An exposed β-strand flanked by helices and a loop poses a mixed chemical problem: a binder must satisfy backbone hydrogen-bonding groups while fitting among charged and nonpolar side chains. Here that site is on BolA-like protein 3 from Rhabditidae, and the binder is a nanobody. All structures and binding outcomes below are computed, not measured.

Target: MIRSARQALFASFRLHSSCCGHELTAAEQKMKEMLEKGIEGCTKVEVHDISNGCGSMYDVVVEATSFKGKAKVAQHKIVTGILREQIKDMHGLTIKTKAAS

Starting nanobody: EVQLVESGGGLVQPGGSLRLSCAASGRLSSASPMAWYRQAPGKGRELVAGIYGVDMIHYADSVKGRFTISRDNAKNTLYLQMNSLRPEDTAVYYCAASRRMVIAFGGSGDGLFDYWGQGTLVTVSS

Predicted structure:
Amino acid sequence: MIRSARQALFASFRLHSSCCGHELTAAEQKMKEMLEKGIEGCTKVEVHDISNGCGSMYDVVVEATSFKGKAKVAQHKIVTGILREQIKDMHGLTIKTKAAS
Amino acid sequence: EVQLVESGGGLVQPGGSLRLSCAASGRLSSASPMAWYRQAPGKGRELVAGIYGVDMIHYADSVKGRFTISRDNAKNTLYLQMNSLRPEDTAVYYCAASRRMVIAFGGSGDGLFDYWGQGTLVTVSS
Repeated sequence: MIRSARQALFASFRLHSSCCGHELTAAEQKMKEMLEKGIEGCTKVEVHDISNGCGSMYDVVVEATSFKGKAKVAQHKIVTGILREQIKDMHGLTIKTKAAS
Repeated sequence: EVQLVESGGGLVQPGGSLRLSCAASGRLSSASPMAWYRQAPGKGRELVAGIYGVDMIHYADSVKGRFTISRDNAKNTLYLQMNSLRPEDTAVYYCAASRRMVIAFGGSGDGLFDYWGQGTLVTVSS
């Protein structure tokens, strides 16, 4: 299933290229899926490698209805908790969260 | 505007201890990311330890078990307790902070921080 999920990433996901035809990495896709599964009411989840494909630095954006009424610290803790194992291999990370209406 | 002022550097013998302080002024929340970096002569700047949010703490492998980062939110002050110091710990130590939620685990992550102190020199020599 893990091997077929990687193969399915190329076959079953619609990759959107904007300027250079670059595909989302398996790491970006995995983290996006983890956040979508782990956070109720997601309306936007983006994970972007900002280290030119080296896998060392990421920008993460999450908007979710379940963040309503939560302090920013609590929202960020939810994100880092879900990505705890992936964070161990990073040099840096930025996190932006917003409560969705 | 955020200003960071480090203190507590100095000359210490190998095996000794030193405590660095970083007093922050301006608008930082109690969960604002803060970190200690160091730069040895002829080397790049490297992460020593960081506090990110309420309870996420990261140490560089080279200092684990010897250094302790802590934060006094009432005084808006970041600390680095350095024990069992070695000559290779000789460096200028910098305090860094951000108002955005950033997490750095290595030296290339230093670009994520917006505010930096001027540094305090630690020399470990017999």

Numbering is sequential along each chain, not by an antibody scheme, and all mutations are in the binder. At the start, CDR3 residues M101, I103 and F105 pair backbone to backbone with target I95, L93 and H91, while D55 in CDR2 forms a salt bridge with target K77.

## Mutant 1: A104->S

A104 in CDR3 only grazes target H91 and G92. Versus the current lead, here the starting design, this mutant is predicted to be the weaker binder. It cannot be placed confidently on the target, so contacts offer no explanation.

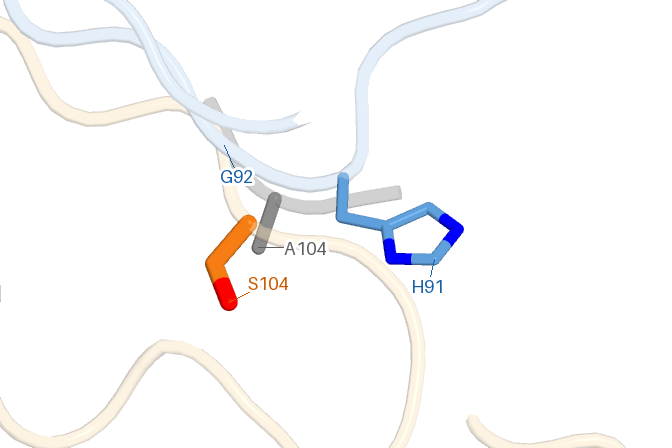
A104->S beside target H91 and G92, with the old side chain gray, the new one orange and target residues blue. Dashes in these pictures mark polar contacts in a single prediction; only those that persist from model to model count as bonds in the text.

## Mutant 2: S108->I

S108 in CDR3 hydrogen-bonds to target H91. Isoleucine here is predicted to yield a looser binder. The pose is uncertain, but losing the hydroxyl plausibly costs that bond.

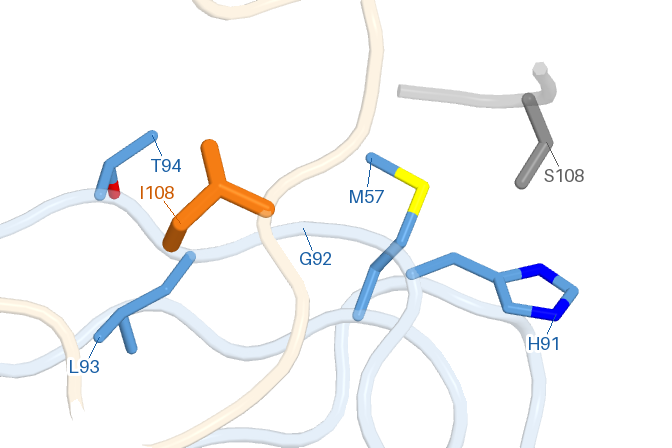
S108->I, laid onto the earlier design's pose, near target M57 and H91 to T94.

## Mutant 3: G53->L

G53 in CDR2 has no lasting contact with the target. Once G53->L is made, the modelled interaction is greatly strengthened, and this mutant becomes the current lead. L53 rests against H76, K77 and T80 on a target helix, probably burying surface that glycine leaves open.

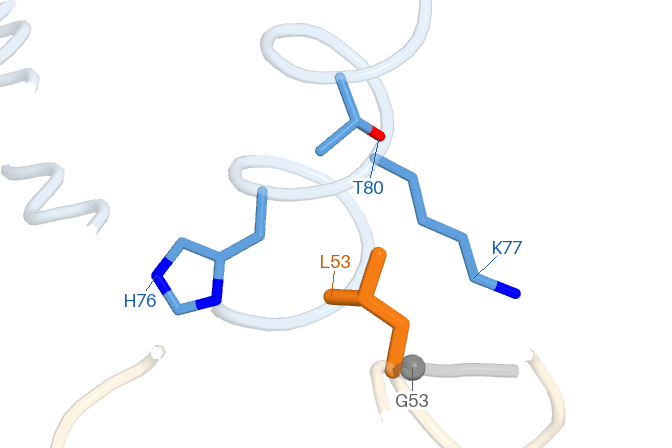
G53->L with target H76, K77 and T80.

## Mutant 4: A104->N + G106->R

Both CDR3 residues brush target H91, and A104 also skims target G92. The double mutant is predicted to bind more avidly than the current lead, and replaces it. N104 hydrogen-bonds to the backbone of target H91 and R106 lies against that histidine, while binder L112 leaves target G92. A fuller hold on this loop may explain the gain, though this comparison cannot divide the credit.

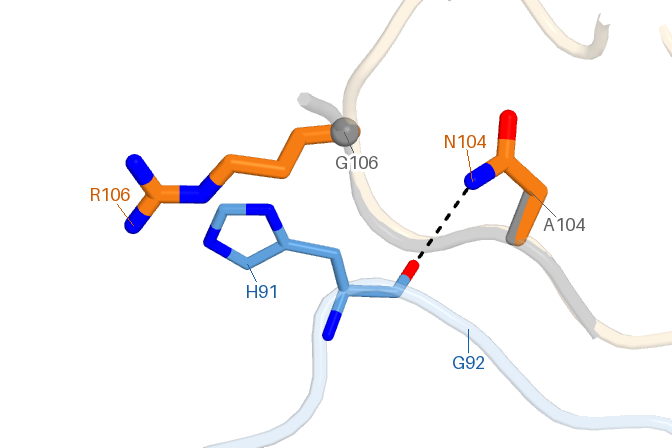
A104->N + G106->R beside target H91 and G92.

## Mutant 5: A31->K + F105->R

A31 in CDR1 touches target V73, while F105 sits against target I87 and H91. Versus the current lead, this mutant is expected to be much the weaker binder. K31 finds no stable partner, whereas R105 keeps the old contacts and adds a hydrogen bond to the backbone of target I87. Binder R100 gains contacts, including a salt bridge to target D59, but CDR2 loses packing against target V73, H76 and K77. These losses along the helix may outweigh the gains, and either mutation could be responsible.

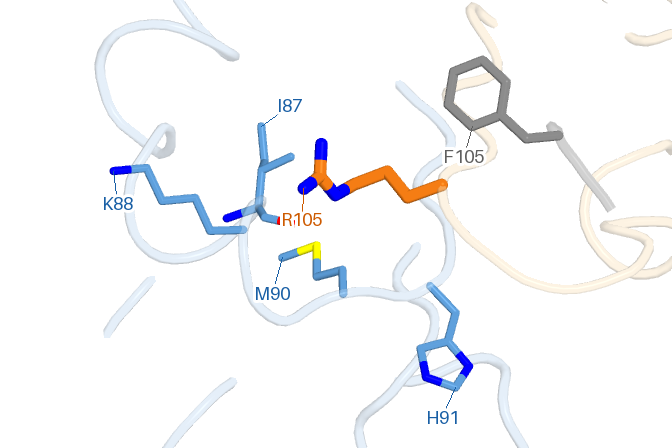
F105->R near target I87, K88, M90 and H91, with the old binder laid onto the new pose.

## Mutant 6: V102->S

V102 in CDR3 leans on T94 in the target strand. Serine is predicted to yield a far looser binder. No reliable pose emerges, but valine's nonpolar bulk and preference for strand geometry may both matter.

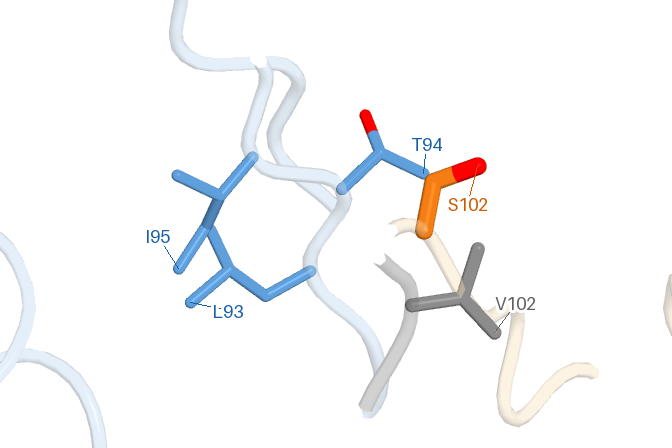
V102->S beside target L93, T94 and I95.

## Mutant 7: I103->P

I103 packs against target L93 and pairs with its backbone. Once I103->P is made, the computed interaction is severely undermined. The placement is uncertain, but proline lacks an amide hydrogen and restricts the backbone, so it probably disrupts strand pairing.

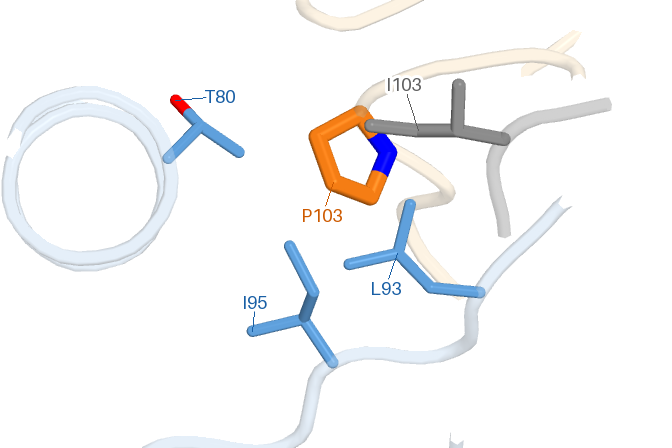
I103->P, laid onto the earlier design's pose, near target T80, L93 and I95.

## Mutant 8: D55->E

D55 supplies the salt bridge to target K77. The glutamate mutant is expected to bind far less avidly than the current lead. The bridge survives, so the contacts do not explain the drop. The longer side chain may be harder to accommodate.

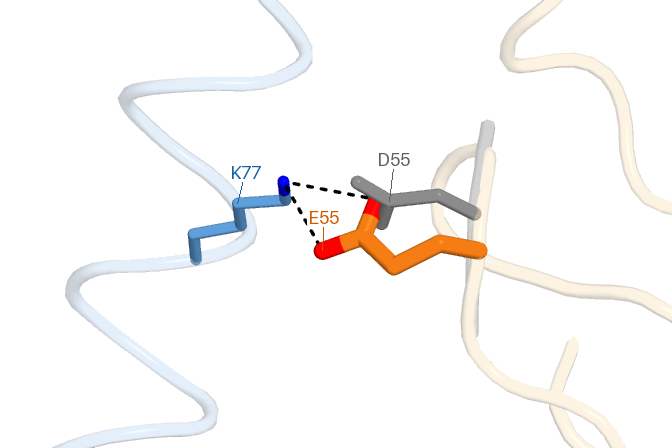
D55->E with target K77.

## Mutant 9: F105->L

F105 packs against target I87 and H91 and pairs with the H91 backbone. Versus the current lead, the leucine mutant is predicted to be the stronger binder, and it is carried forward. L105 keeps the backbone bond but loses the packing, so the contacts do not account for the gain. Perhaps a smaller side chain lets neighbouring residues settle better.

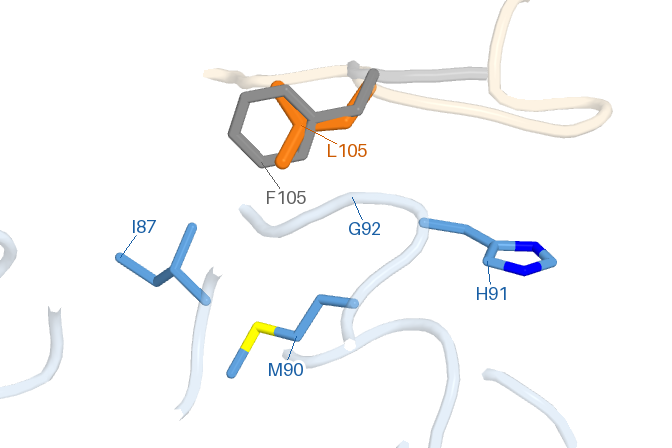
F105->L near target I87, M90, H91 and G92.

## Mutant 10: R106->G

R106 now hydrogen-bonds to the backbone of target K88 and M90, and both packs against and backbone-pairs with target H91. Reverting to glycine is expected to yield a much looser binder. G106 scarcely reaches H91, and binder N104 loses its bond there, although binder L105 gains packing. This single mutation suggests that arginine anchors CDR3 to the target loop.

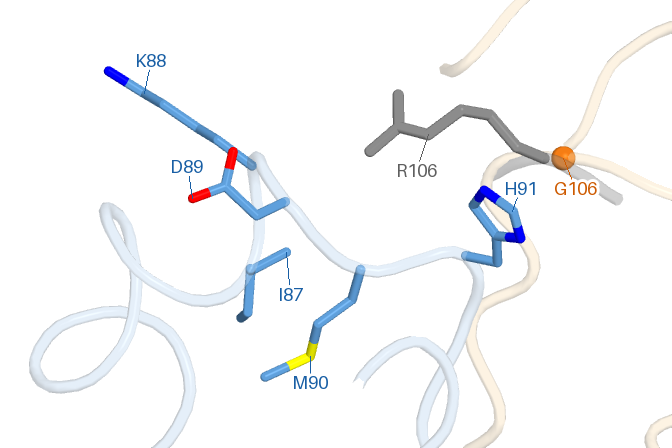
R106->G beside target I87 to H91.

## Mutant 11: R106->S

Serine replaces the same arginine, which engages target K88, M90 and H91. Once this mutation is made, the predicted interaction is badly undermined. S106 retains the backbone pairing and packing with H91, but the bonds to K88 and M90 disappear, as does that from binder N104. Arginine's reach and hydrogen-bond donors therefore seem important.

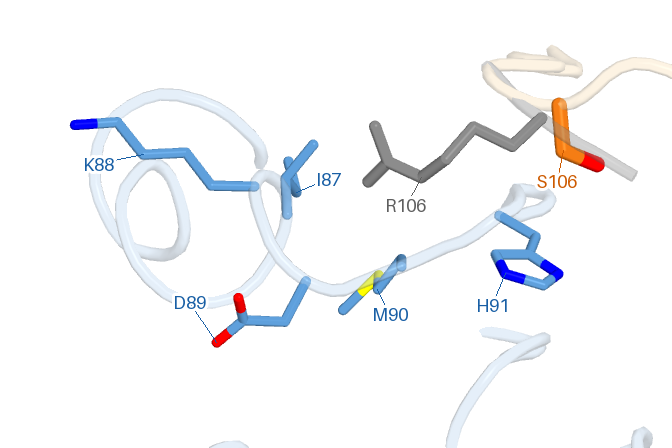
R106->S beside target I87 to H91.

## Mutant 12: M101->T + I103->L

M101 nestles against target H76 and I95, and I103 against target L93. The double mutant is predicted to bind far less avidly than the current lead. Both positions keep their packing partners and backbone bonds, and T101 adds a hydrogen bond to target H76, while binder N104 loses its bond to target H91. A poorer shape fit at either position is a possible cause.

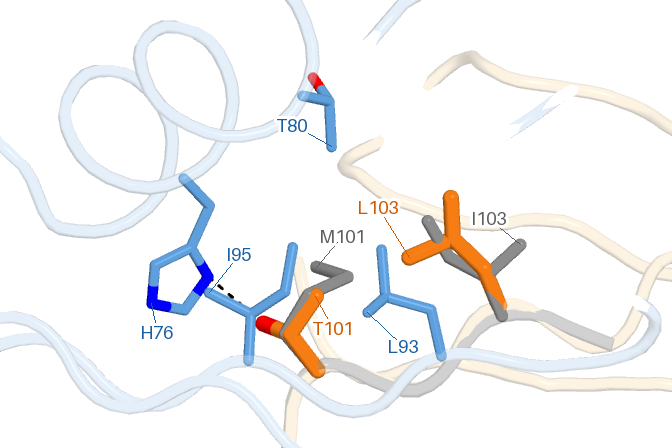
M101->T + I103->L with target H76, T80, L93 and I95.

## Mutant 13: M101->F + N104->A

M101 contacts target H76 and I95, and N104 bonds to the backbone of target H91. Versus the current lead, this mutant is computed to be the weaker binder. F101 stops packing against I95, A104 loses the hydrogen bond, and binder R106 releases target M90. Binder S108 and L112 regain contacts with target H91 and G92, respectively, which may partly compensate.

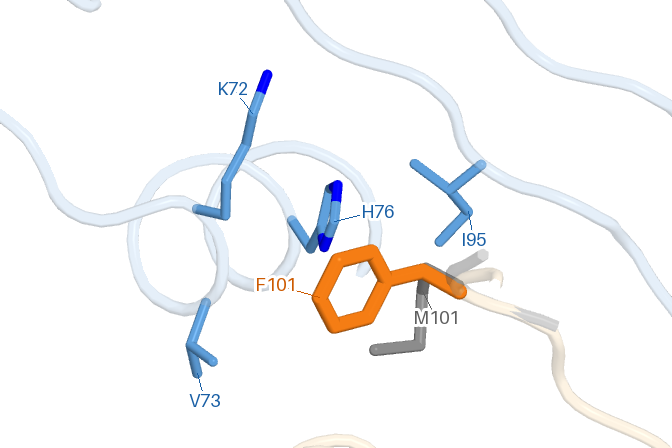
M101->F in the double mutant, near target K72, V73, H76 and I95.

## Mutant 14: L53->I

L53 covers target H76, K77 and T80, and its backbone hydrogen-bonds to K77. Isoleucine is predicted to yield a far looser binder. I53 still touches H76 and K77 but loses T80 and the hydrogen bond, suggesting that branching nearer the backbone fits this helix poorly.

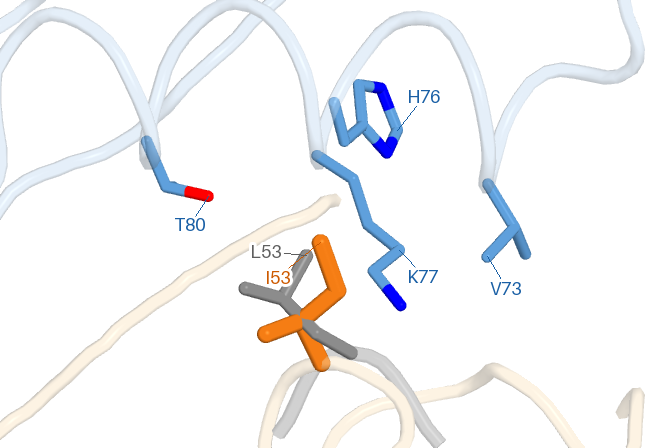
L53->I with target V73, H76, K77 and T80.

## Mutant 15: M101->F

M101 spans target H76 in the helix and I95 in the strand. Once M101->F is made alone, the modelled interaction is sharply undermined. F101 keeps those contacts, but binder R106 trades its bonds to target K88 and M90 for one to H91. The rigid ring may shift CDR3 where flexible methionine adapts.

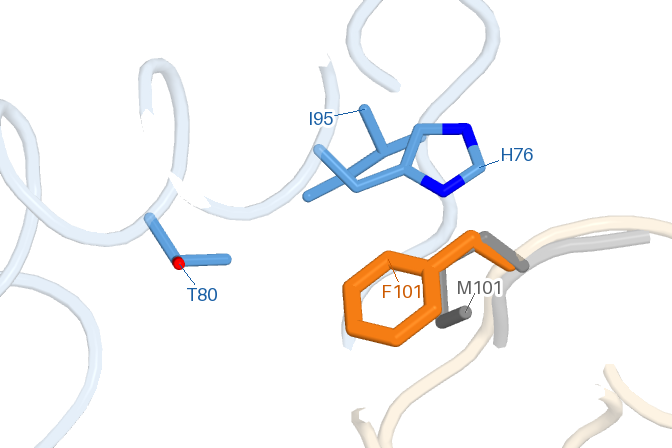
M101->F with target H76, T80 and I95.

## Mutant 16: M101->F + N104->I

M101 lies against target H76 and I95, while N104 holds the backbone of target H91. This mutant is expected to bind much less avidly than the current lead. F101 loses packing against I95, I104 only skims target M57, H91 and G92, and binder L112 picks up target T94. Phenylalanine alone already causes a large predicted drop, so isoleucine's share is unclear.

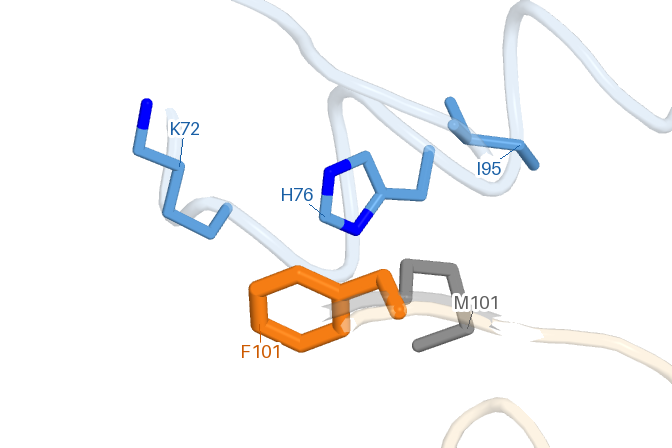
M101->F in the double mutant, near target K72, H76 and I95.

## What the target wants

The best design overall is mutant 9, which carries G53->L + A104->N + F105->L + G106->R. It is predicted to bind far better than the start, with a confidently modelled interface.

Final nanobody: EVQLVESGGGLVQPGGSLRLSCAASGRLSSASPMAWYRQAPGKGRELVAGIYLVDMIHYADSVKGRFTISRDNAKNTLYLQMNSLRPEDTAVYYCAASRRMVINLRGSGDGLFDYWGQGTLVTVSS

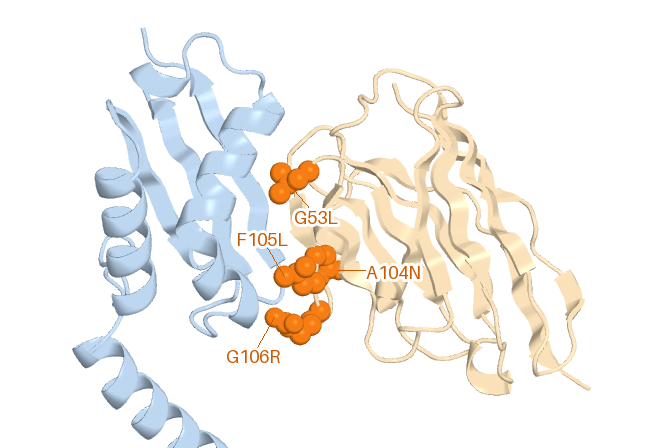
The final complex, with the target pale blue, the binder pale orange and side chains that differ from the start as orange spheres.

The predictions favor a CDR3 that pairs its backbone with target H91, L93 and I95, carrying flexible, nonpolar M101 and β-branched V102 and I103. At the target loop, they favor leucine over phenylalanine at binder position 105, and a long hydrogen-bond donor, arginine, at 106. Binder N104 adds a hydrogen bond, but its own benefit is never isolated. Against the target helix, they favor leucine at binder position 53 and the short acid D55 opposite target K77.

They argue against proline in the paired strand, an aromatic ring at 101, serine at 102 or 104, small residues at 106 and isoleucine at 108. Even L53->I and D55->E carry large predicted penalties, so shape and length appear to matter here as well as chemical class.